Target, a micrococcal nuclease from Thermoactinomycetaceae: MKRGFQLFLLVLLMAVSGCQLPSELDGLPLSETEHNQSESRNGKVLRVIDGDTLLVDVEGSKEKVRLIGVNTPETRHPEIGAQYFGKEASRYTEERLQGKRVRLETDVEERDRYGRLLAYVWLGDELFNATLIEEGMAQVMTVPPNEHYRDRFQQLQNEARKKGVGMWKEKGREGRDVEDCSGEIKGNITGDGDRIYHTRESPQYEVTQPERWFCTEKEAKAAGFRPPKGVR

Starting binder, a nanobody (VHH): EVQLVESGGGLVQPGGSLRLSCAASGFTLEVYGESWVRQAPGKGLEWVATISGFNGNIDYVDSVKGRFTISRDNAKKSLYLQMNSLRAEDTAVYYCAREDGGRDNIVYRGQGTLVTVSS

This is the structural model for those sequences.
């Protein structure tokens, strides 16, 4: 049952002095202040494209925004259960962010090779990228140089696995045994779109820059990745 | 499950101090924003202070600025409100709350702890 907090808090915000004081602060020269704090921009979520990708109106410009540090499960591979949580993750992100005002914080690289804005997405005081991990709706996916929250995100994922939430249901107990994750398998997506996975035994493992990580070859295969030809 | 348990309320004279504590479980404090809200007798809920997730940014309602200090210990899963220079109008039930996307969307709160400021 919902708490009366939301309703009372909304009425309080509407009826009480909050609007006056923010209005006084809003009188500051925003362009100069925002430039000095250049890592953050306000936007409104127009559409949720999938669990980790948004269309956002950023100060009048429509931007595709890719959430830094996370990857939501695919929806096309039924074998490992990622399909269950691919739709679940998209629904979760839509329910939480569709139509909402957000603040976009950038890291070192502001855009990927597809021109998408790379961001940490703040919903009020909540870092939504972290929430996806906490709720088991996304896996950690760190792409250098955007590593600001890498270690903290990994800790959240470890805890989500232990708790068995989201995609980790029934895998949470197995996740403790797989926390060593000896199958730290790198999933590479080539420029031509080929999906190739590398185990630690692959000659290319160390030089591969992964787009995705898997714990088992079964997971990689279910996601449409194959081993390199002629090498096992 | 998410649980929040407040403590540290009591009777105090004007000008006095109290420290409120909130024990949290079932979630990671630094992921979400946490707030203190209060309800004076016969009145609606009033937002008092917030500490943001991950970056730890802090904000207060103007009436408590300089007198109240919110803090969070993520390792102890605890949220605190240090209240100094207390006034009669601070009399209220104080609630620890977890935000769900902002200060206007409180999903979880505890049972509250009563603070009475009286001579």
């Amino acid at each position: 049952m919902k708490r009366g907090f939301q309703l009372f808090l909304l009425v309080l915000l509407m009826a009480v002095s909050g609007c006056q004081l923010p209005s006084e602060l809003d009188g500051l020269p925003l362009s100069e202040t925002e430039h000095n704090q250049s890592e953050s921009r306000n936007g409104k979520v127009l559409r949720v494209i999938d669990g980790d990708t948004l269309l956002v109106d950023v100060e009048g410009s429509k931007e595709k925004v890719r959430l830094i540090g996370v990857n939501t499960p695919e929806t096309r591979h039924p074998e490992i259960g990622a399909q269950y949580f691919g739709k679940e993750a998209s629904r979760y992100t839509e329910e939480r962010l569709q139509g909402k005002r957000v603040r976009l914080e950038t890291d070192v690289e502001e855009r990927d090779r597809y021109g998408r804005l790379l961001a940490y997405v703040w919903l009020g005081d909540e870092l939504f990228n972290a929430t996806l991990i906490e709720e088991g709706m996304a896996q950690v996916m760190t792409v250098p140089p955007n590593e600001h929250y890498r270690d903290r995100f990994q800790q959240l994922q470890n805890e989500a696995r232990k708790k068995g939430v989201g995609m980790w249901k029934e895998k949470g107990r197995e996740g403790r045994d797989v926390e060593d994750c000896s199958g730290e398998i790198k999933g590479n997506i080539t420029g031509d779109g080929d999906r190739i996975y590398h185990t630690r035994e692959s000659p290319q493992y160390e030089v591969t820059q992964p787009e995705r990580w898997f714990c088992t070859e079964k997971e990689a295969k279910a996601a449409g990745f194959r081993p390199p030809k002629g090498v096992r | 499950e998410v649980q929040l348990v407040e403590s540290g309320g009591g009777l105090v004279q004007p000008g006095g101090s109290l420290r409120l504590s909130c024990a949290a479980s079932g979630f990671t404090l630094e992921v979400y924003g946490e707030s203190w809200v209060r309800q004076a007798p016969g009145k609606g809920l009033e937002w008092v202070a917030t500490i943001s997730g991950f970056n730890g940014n802090i904000d207060y309602v103007d009436s408590v600025k300089g007198r109240f200090t919110i803090s969070r210990d993520n390792a102890k899963k605890s949220l605190y409100l240090q209240m100094n220079s207390l006034r009669a109008e601070d009399t209220a039930v104080y609630y620890c709350a977890r935000e769900d996307g902002g200060r206007d969307n409180i999903v979880y709160r505890g049972q509250g702890t009563l603070v009475t400021v009286s001579s």

The target site had two chemical characters. Leu127, Ala130, Tyr149, Phe153 and Leu156 formed a largely hydrophobic patch bordered by Trp122 and Arg152, while Asp125, Glu126, Glu134 and Glu135 made an acidic stretch. The binder's CDR1 loop lay against the helix carrying Glu134, CDR2 reached the patch and Asp125, and CDR3 met Asp125, Glu126 and Arg96. Numbering is sequential along each chain and follows no antibody scheme.

All structures were computed, so every effect on binding is a prediction and not a measurement. Each round altered the incumbent, the best design up to that point.

## Round 1: positions 105 and 106

The binder's CDR3 received two replacements, Asn105 to Leu and Ile106 to Tyr. Neither original residue had touched the target consistently. The predicted effect was strongly negative, and the variant could not be placed reliably on the target. No lost contact at either position explained this.

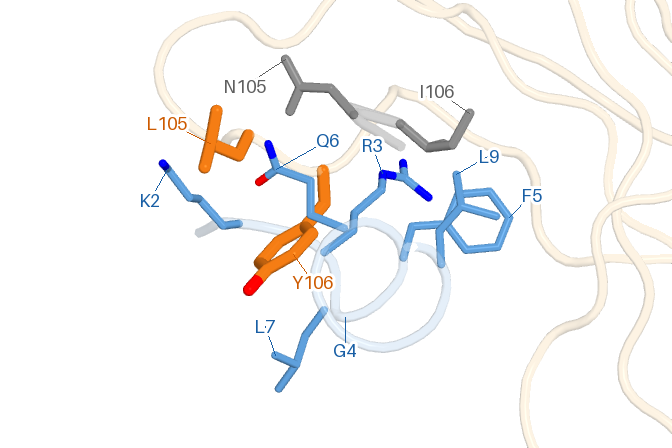
Asn105 to Leu and Ile106 to Tyr, with old side chains in gray, new ones in orange, and target residues including Arg3, Phe5 and Leu7 in blue. Throughout, dashed lines are the polar contacts of just the one model drawn; the text counts only contacts that most of the models share.

## Round 2: positions 53, 102 and 108

This variant combined Gly53 to Arg, Gly102 to Gln and Tyr108 to Phe. In CDR2, Gly53 had shared a backbone hydrogen bond with target Asp125. In CDR3, Gly102 had grazed target Leu123 and Gly124, and Tyr108 had no regular partner. The combination was predicted to be severely damaging, with no dependable binding geometry. Either glycine may have occupied a space too tight for a side chain.

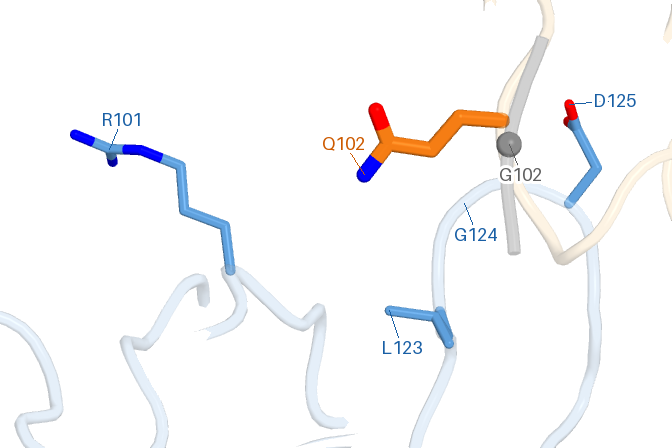
Gly102 to Gln, with target Arg101, Leu123, Gly124 and Asp125.

## Round 3: position 58

The single replacement was Ile58 to Thr, at a CDR2 position without lasting target contact. Its predicted effect was large and negative, leaving the binder's placement uncertain. The contacts offered no explanation.

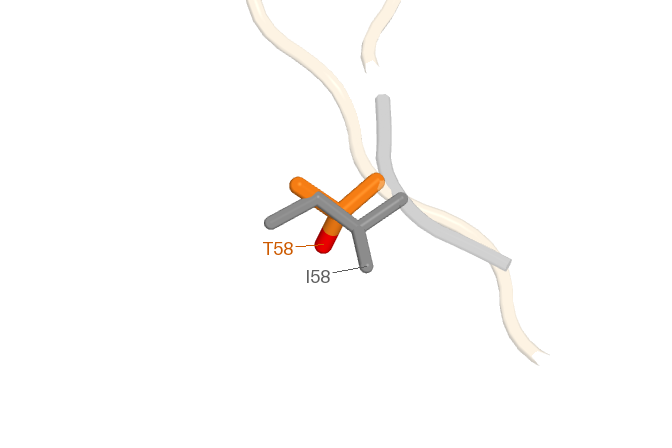
Ile58 to Thr, with no target residue close enough to draw.

## Round 4: positions 54, 99 and 107

Phe54 to Asp came with Glu99 to Leu and Val107 to Tyr. Phe54, in CDR2, had covered the hydrophobic patch and made a backbone hydrogen bond to target Arg152. In CDR3, Glu99 had sat near the like charge of target Asp125, and Val107 had no stable contact. The set was predicted to be highly damaging, and no convincing complex emerged. Burying a carboxylate in the patch was a plausible cause, though it was not tested alone.

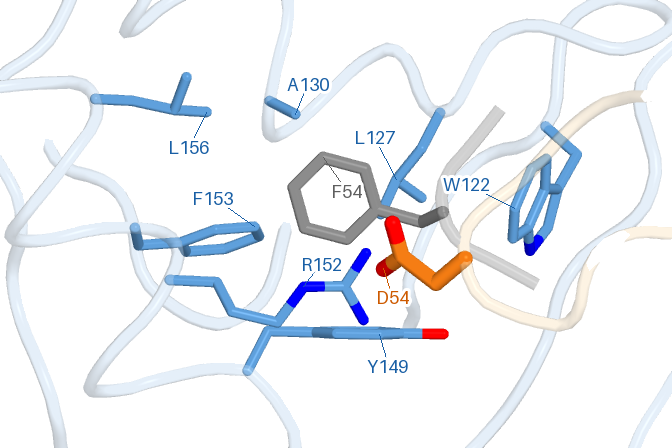
Phe54 to Asp, with target residues including Leu127, Tyr149, Phe153 and Leu156.

## Round 5: positions 54 and 107

Phe54 to Met altered the residue covering the patch, and Val107 to Ala shortened one without a steady target partner. Together they had a strongly negative predicted effect and gave no reliable pose. Methionine is hydrophobic but more flexible than phenylalanine, so it may have anchored this particular sequence less well.

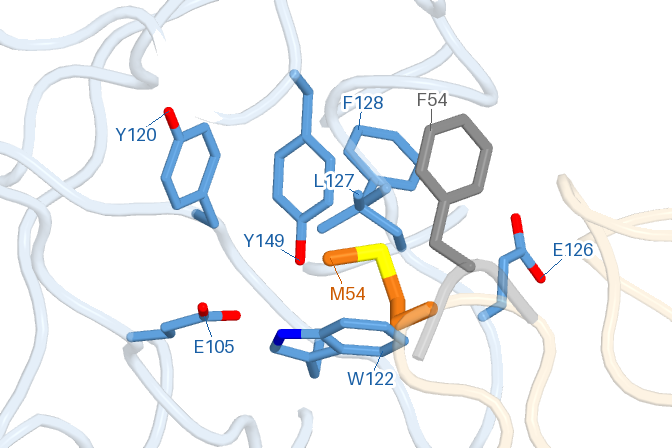
Phe54 to Met, with target residues including Trp122, Leu127 and Tyr149.

## Round 6: positions 58 and 99

Ile58 to Thr was paired with Glu99 to Leu. Ile58 had lacked regular contacts, whereas Glu99 had been close to target Asp125. The pair was predicted to be very damaging, and the binder's position was unresolved. Removing a likely charge repulsion was apparently not enough to make Thr58 acceptable here.

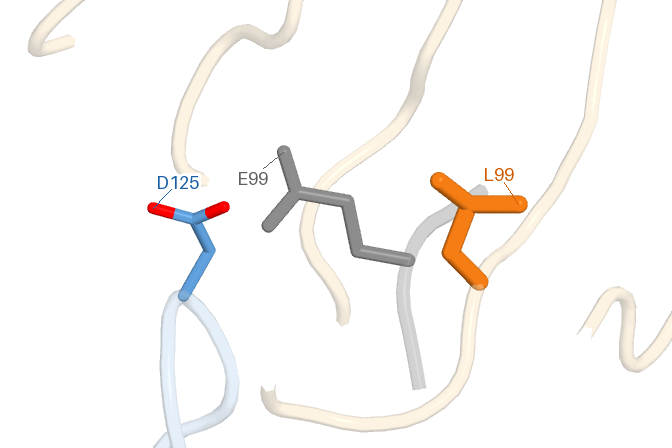
Glu99 to Leu, with target Asp125.

## Round 7: positions 31, 54 and 99

The replacements were Val31 to Arg, Phe54 to Asp and Glu99 to Lys. Val31, in CDR1, had rested against target Ala130, Thr131, Glu134 and Leu156, with binder Phe54 on the patch and Glu99 near target Asp125. The predicted effect was heavily negative, with no trustworthy arrangement of the chains. Charging two hydrophobic contact residues probably cost more than any attraction to the target's acids could repay.

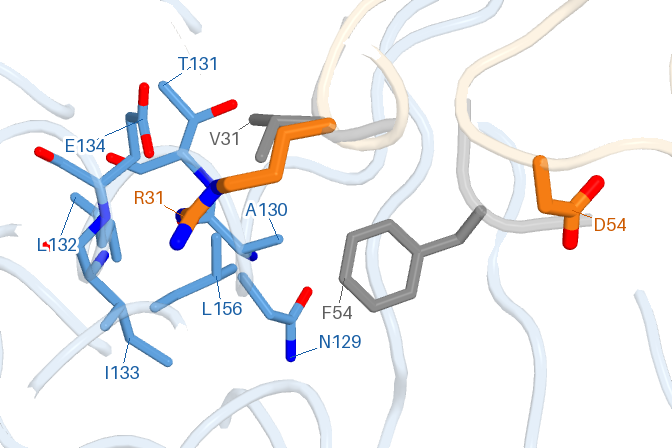
Phe54 to Asp and Val31 to Arg, with target residues including Ala130, Thr131, Glu134 and Leu156.

## Round 8: positions 54, 58 and 99

Still on the starting design, this round joined Phe54 to Met, Ile58 to Thr and Glu99 to Leu. Phe54 had occupied the patch, Ile58 had no consistent partner, and Glu99 had neighbored target Asp125. The trio was predicted to be advantageous, and the variant became the incumbent.

In a shifted pose, Met54 kept phenylalanine's contacts except that with target Phe153, while Thr58 and Leu99 made no steady ones. Binder Val31 gained a backbone hydrogen bond with target Leu127, and the like-charge pairings at binder positions 99 and 100 disappeared. Only Met54 distinguished this variant from round 6, yet it had also been present in round 5. Its value therefore seemed to depend on the accompanying replacements.

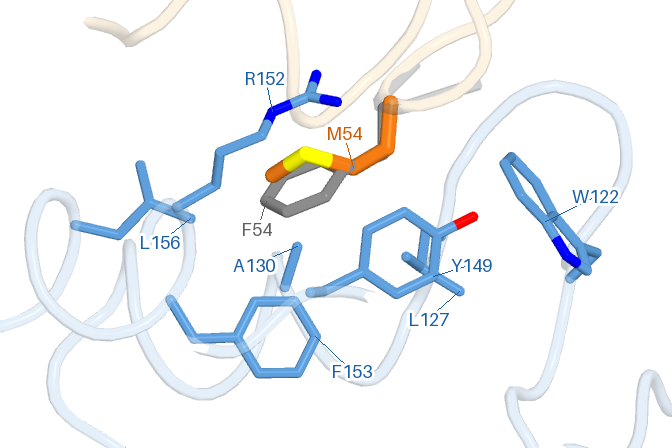
Phe54 to Met, with target residues including Leu127, Tyr149, Arg152 and Phe153.

## Round 9: positions 28, 52 and 58

Thr28 to His and Ser52 to Tyr accompanied the reversal Thr58 to Ile. Thr28 had hydrogen-bonded to target Glu134 and touched Leu156, Ser52 had hydrogen-bonded to target Asp125, and Thr58 had no lasting contact. The predicted effect was sharply negative.

His28 kept the threonine's interactions and added packing against target Glu134 and Glu159. Tyr52 leaned on target Trp122 and Asp125 without the hydrogen bond. The pose moved, binder Arg103 lost its salt bridge to Asp125, and binder Lys77 approached target Lys163. Poorer electrostatics may have outweighed the extra packing.

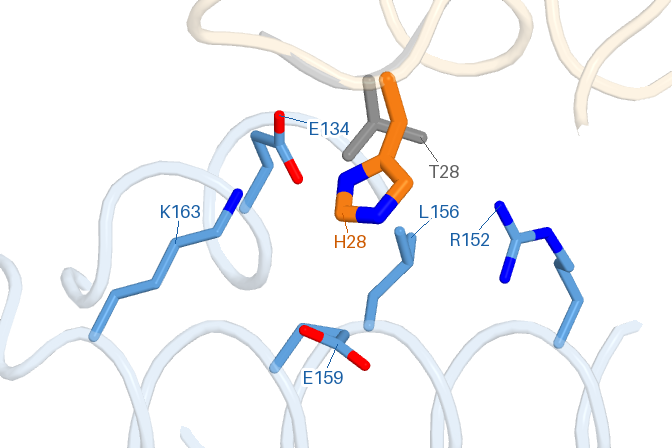
Thr28 to His, with target Glu134, Arg152, Leu156, Glu159 and Lys163.

## Round 10: positions 54 and 103

Met54 to Phe was combined with Arg103 to Tyr. Met54 had lain on the patch, and Arg103 had formed a salt bridge with target Asp125. This was predicted to be severely damaging, and no pose was well supported. Either replacement could have been responsible, since one recreated the combination of round 6 and the other removed a complementary charge.

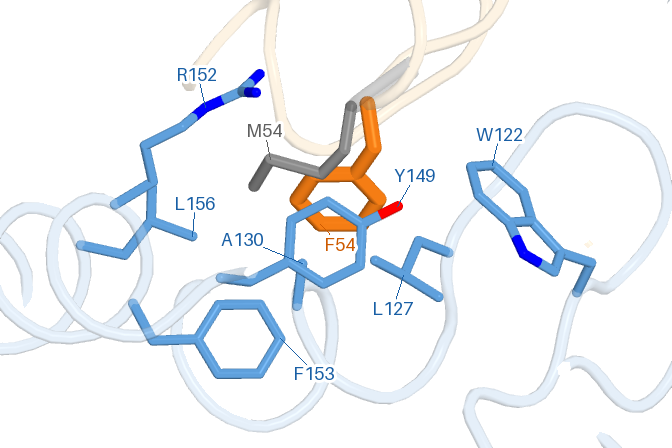
Met54 to Phe, with target residues including Leu127, Tyr149 and Phe153.

## Round 11: position 107

Val107 to Ala was tried alone, at a CDR3 position with no persistent target contact. The predicted effect was positive, and Ala107 was carried forward.

Alanine made no steady contact either. Elsewhere, binder Gly101 gained a backbone hydrogen bond to target Glu126, and binder Asp100 came near that same acid, both as in the starting design. The smaller side chain may have acted indirectly by letting CDR3 settle differently.

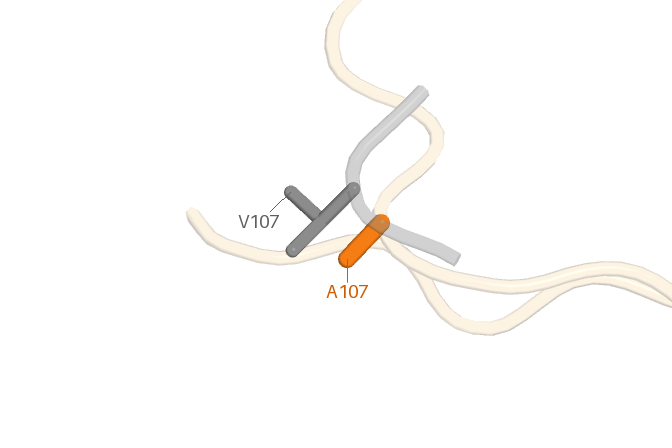
Val107 to Ala, with no target residue near enough to show.

## Round 12: positions 27 and 101

The next pair was Phe27 to Asn and Gly101 to Tyr. Phe27 had only brushed target Glu134, while Gly101 had supplied the backbone bond to target Glu126. The pair was predicted to be highly damaging and yielded no credible complex. Tyrosine may have crowded the target's loop, or losing Phe27 may have disturbed the shape of CDR1.

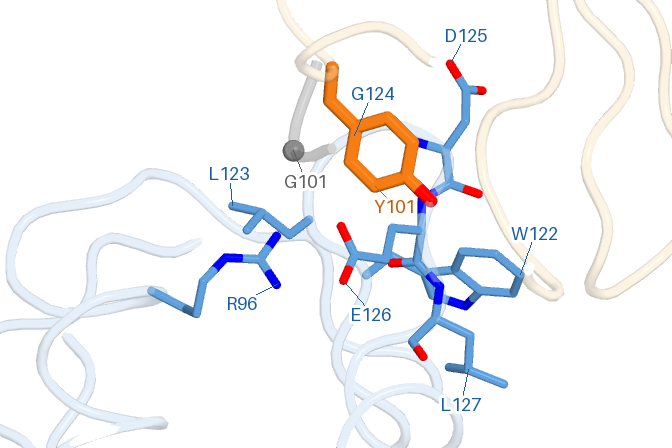
Gly101 to Tyr, with target residues including Arg96, Asp125 and Glu126.

## Round 13: position 31

Val31 to Ile added one carbon to a side chain nestled against target Ala130, Thr131, Glu134 and Leu156. The predicted effect was strongly negative.

Ile31 kept those neighbors and made a backbone hydrogen bond with target Leu127, and binder Tyr32 gained a hydrogen bond to Glu134. However, the pose shifted and binder Gly101 lost its bond to target Glu126. The space probably suited valine closely, so that extra bulk displaced the binder.

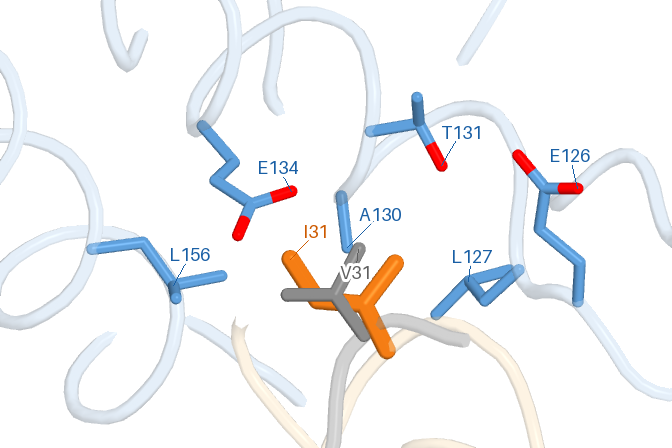
Val31 to Ile, with target residues including Ala130, Thr131, Glu134 and Leu156.

## Round 14: positions 32 and 33

CDR1 received Tyr32 to Arg and Gly33 to Arg. Tyr32 had lain against target Glu126, Thr131 and Glu134 and hydrogen-bonded to Glu135, while Gly33 had skimmed target Asp125 and Glu126. The two arginines were predicted to be very damaging, leaving no reliable placement. Although their charge complemented the site, they probably could not reproduce the fit of a ring beside a glycine.

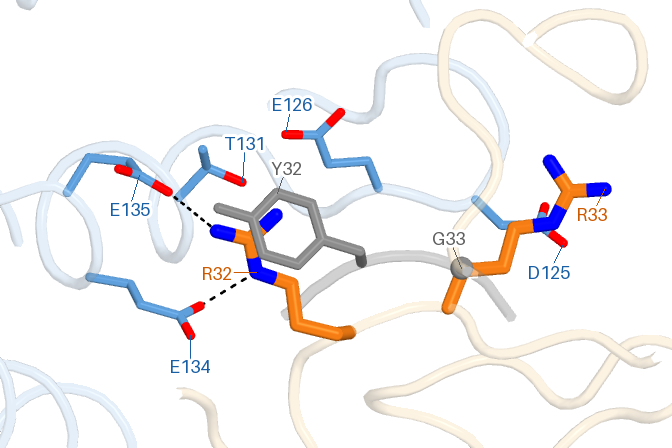
Tyr32 to Arg and Gly33 to Arg, with target Asp125, Glu126, Thr131, Glu134 and Glu135.

## Round 15: positions 50 and 101

Thr50 to Glu came with Gly101 to Met. Thr50 had pressed against target Asp125, and Gly101 had bonded through its backbone to target Glu126. A large negative effect was predicted, and the binding geometry was undetermined. Glutamate may have repelled Asp125, and methionine may have lacked room.

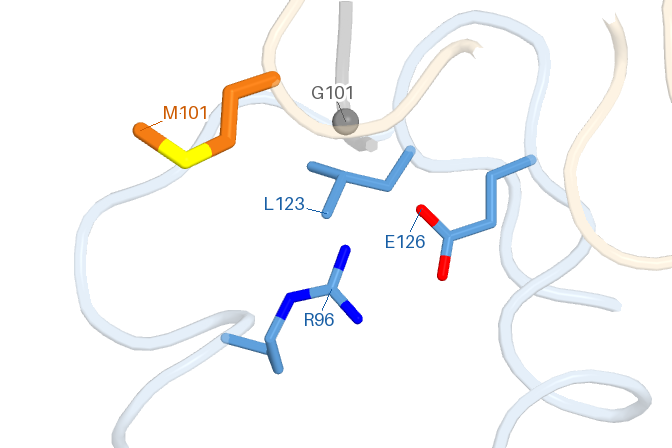
Gly101 to Met, with target Arg96, Leu123 and Glu126.

## Round 16: positions 52 and 99

This variant carried Ser52 to Ala and Leu99 to Asn. Ser52 had touched and hydrogen-bonded to target Asp125, whereas Leu99 had only grazed target Glu126. The pair was predicted to be advantageous, and both entered the incumbent.

Ala52 still rested on Asp125 without the hydrogen bond, and Asn99 scarcely reached Glu126. No new contact explained the gain, although a neutral polar residue might suit these acidic surroundings better than leucine.

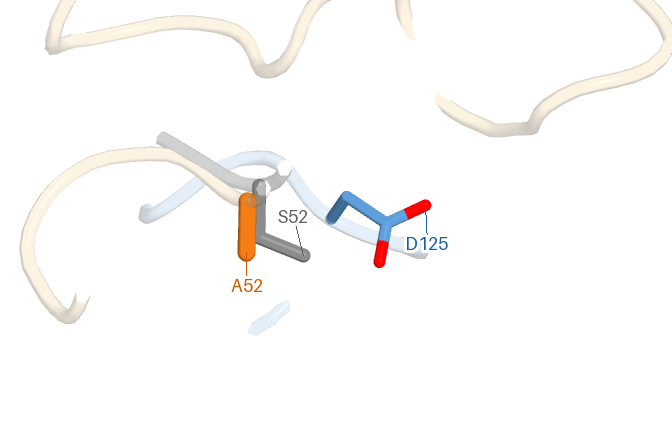
Ser52 to Ala, with target Asp125.

## Round 17: position 52

Ala52 to Ser returned a hydroxyl to the side chain resting on target Asp125. It was predicted to be tolerated, with essentially no change, and the incumbent kept alanine. Serine restored the hydrogen bond, which perhaps only repaid the cost of shedding water. By inference, Asn99 accounted for the gain in round 16.

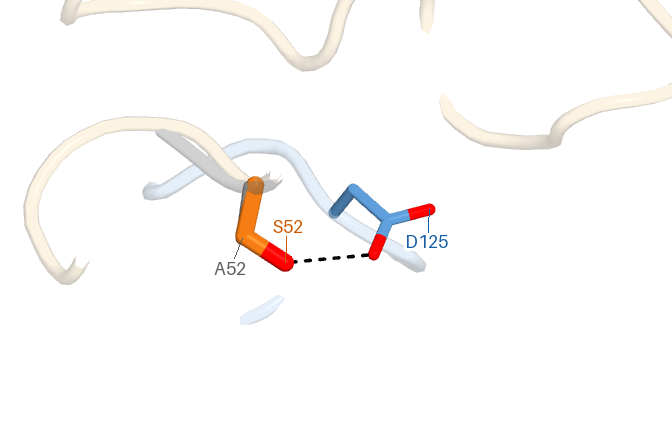
Ala52 to Ser, with target Asp125.

## What the predictions favored

The best design overall came from round 16: EVQLVESGGGLVQPGGSLRLSCAASGFTLEVYGESWVRQAPGKGLEWVATIAGMNGNTDYVDSVKGRFTISRDNAKKSLYLQMNSLRAEDTAVYYCARNDGGRDNIAYRGQGTLVTVSS

It carried Ser52 to Ala, Phe54 to Met, Ile58 to Thr, Glu99 to Asn and Val107 to Ala. Relative to the start, their combined predicted effect was strongly positive, and the interface was modelled with confidence.

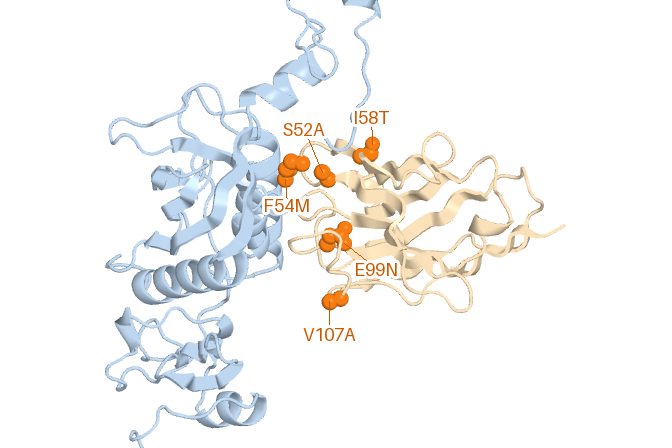
The whole final complex, with the target in pale blue, the binder in pale orange and side chains that differ from the start as orange spheres.

In CDR1, the predictions favored keeping a hydrogen-bonding Thr28 at target Glu134, an acidic Glu30 opposite target Arg152, a compact hydrophobic Val31, and an aromatic Tyr32 reaching target Glu135. In CDR2, they favored a hydrophobic residue at 54 on the patch, with methionine preferred only alongside the replacements at 58 and 99, while Asn55 lay against target Trp122.

Around target Asp125 and Glu126, the preferred binder offered small residues and backbone hydrogen bonds, with Thr50, alanine or serine at 52, and glycines at 53 and 101, plus a salt bridge from Arg103. Outside the main contacts, a neutral polar residue at 99 and a small one at 107 were favored.

The predictions disfavored variants that put charge at 31 or 54, arginines at 32 and 33, an acid at 50, or extra bulk at 31, 52, 53 or 101, although most of these were tested only in combination. Even positions without steady target contacts, such as 58, 105 and 106, could not be assumed free to change.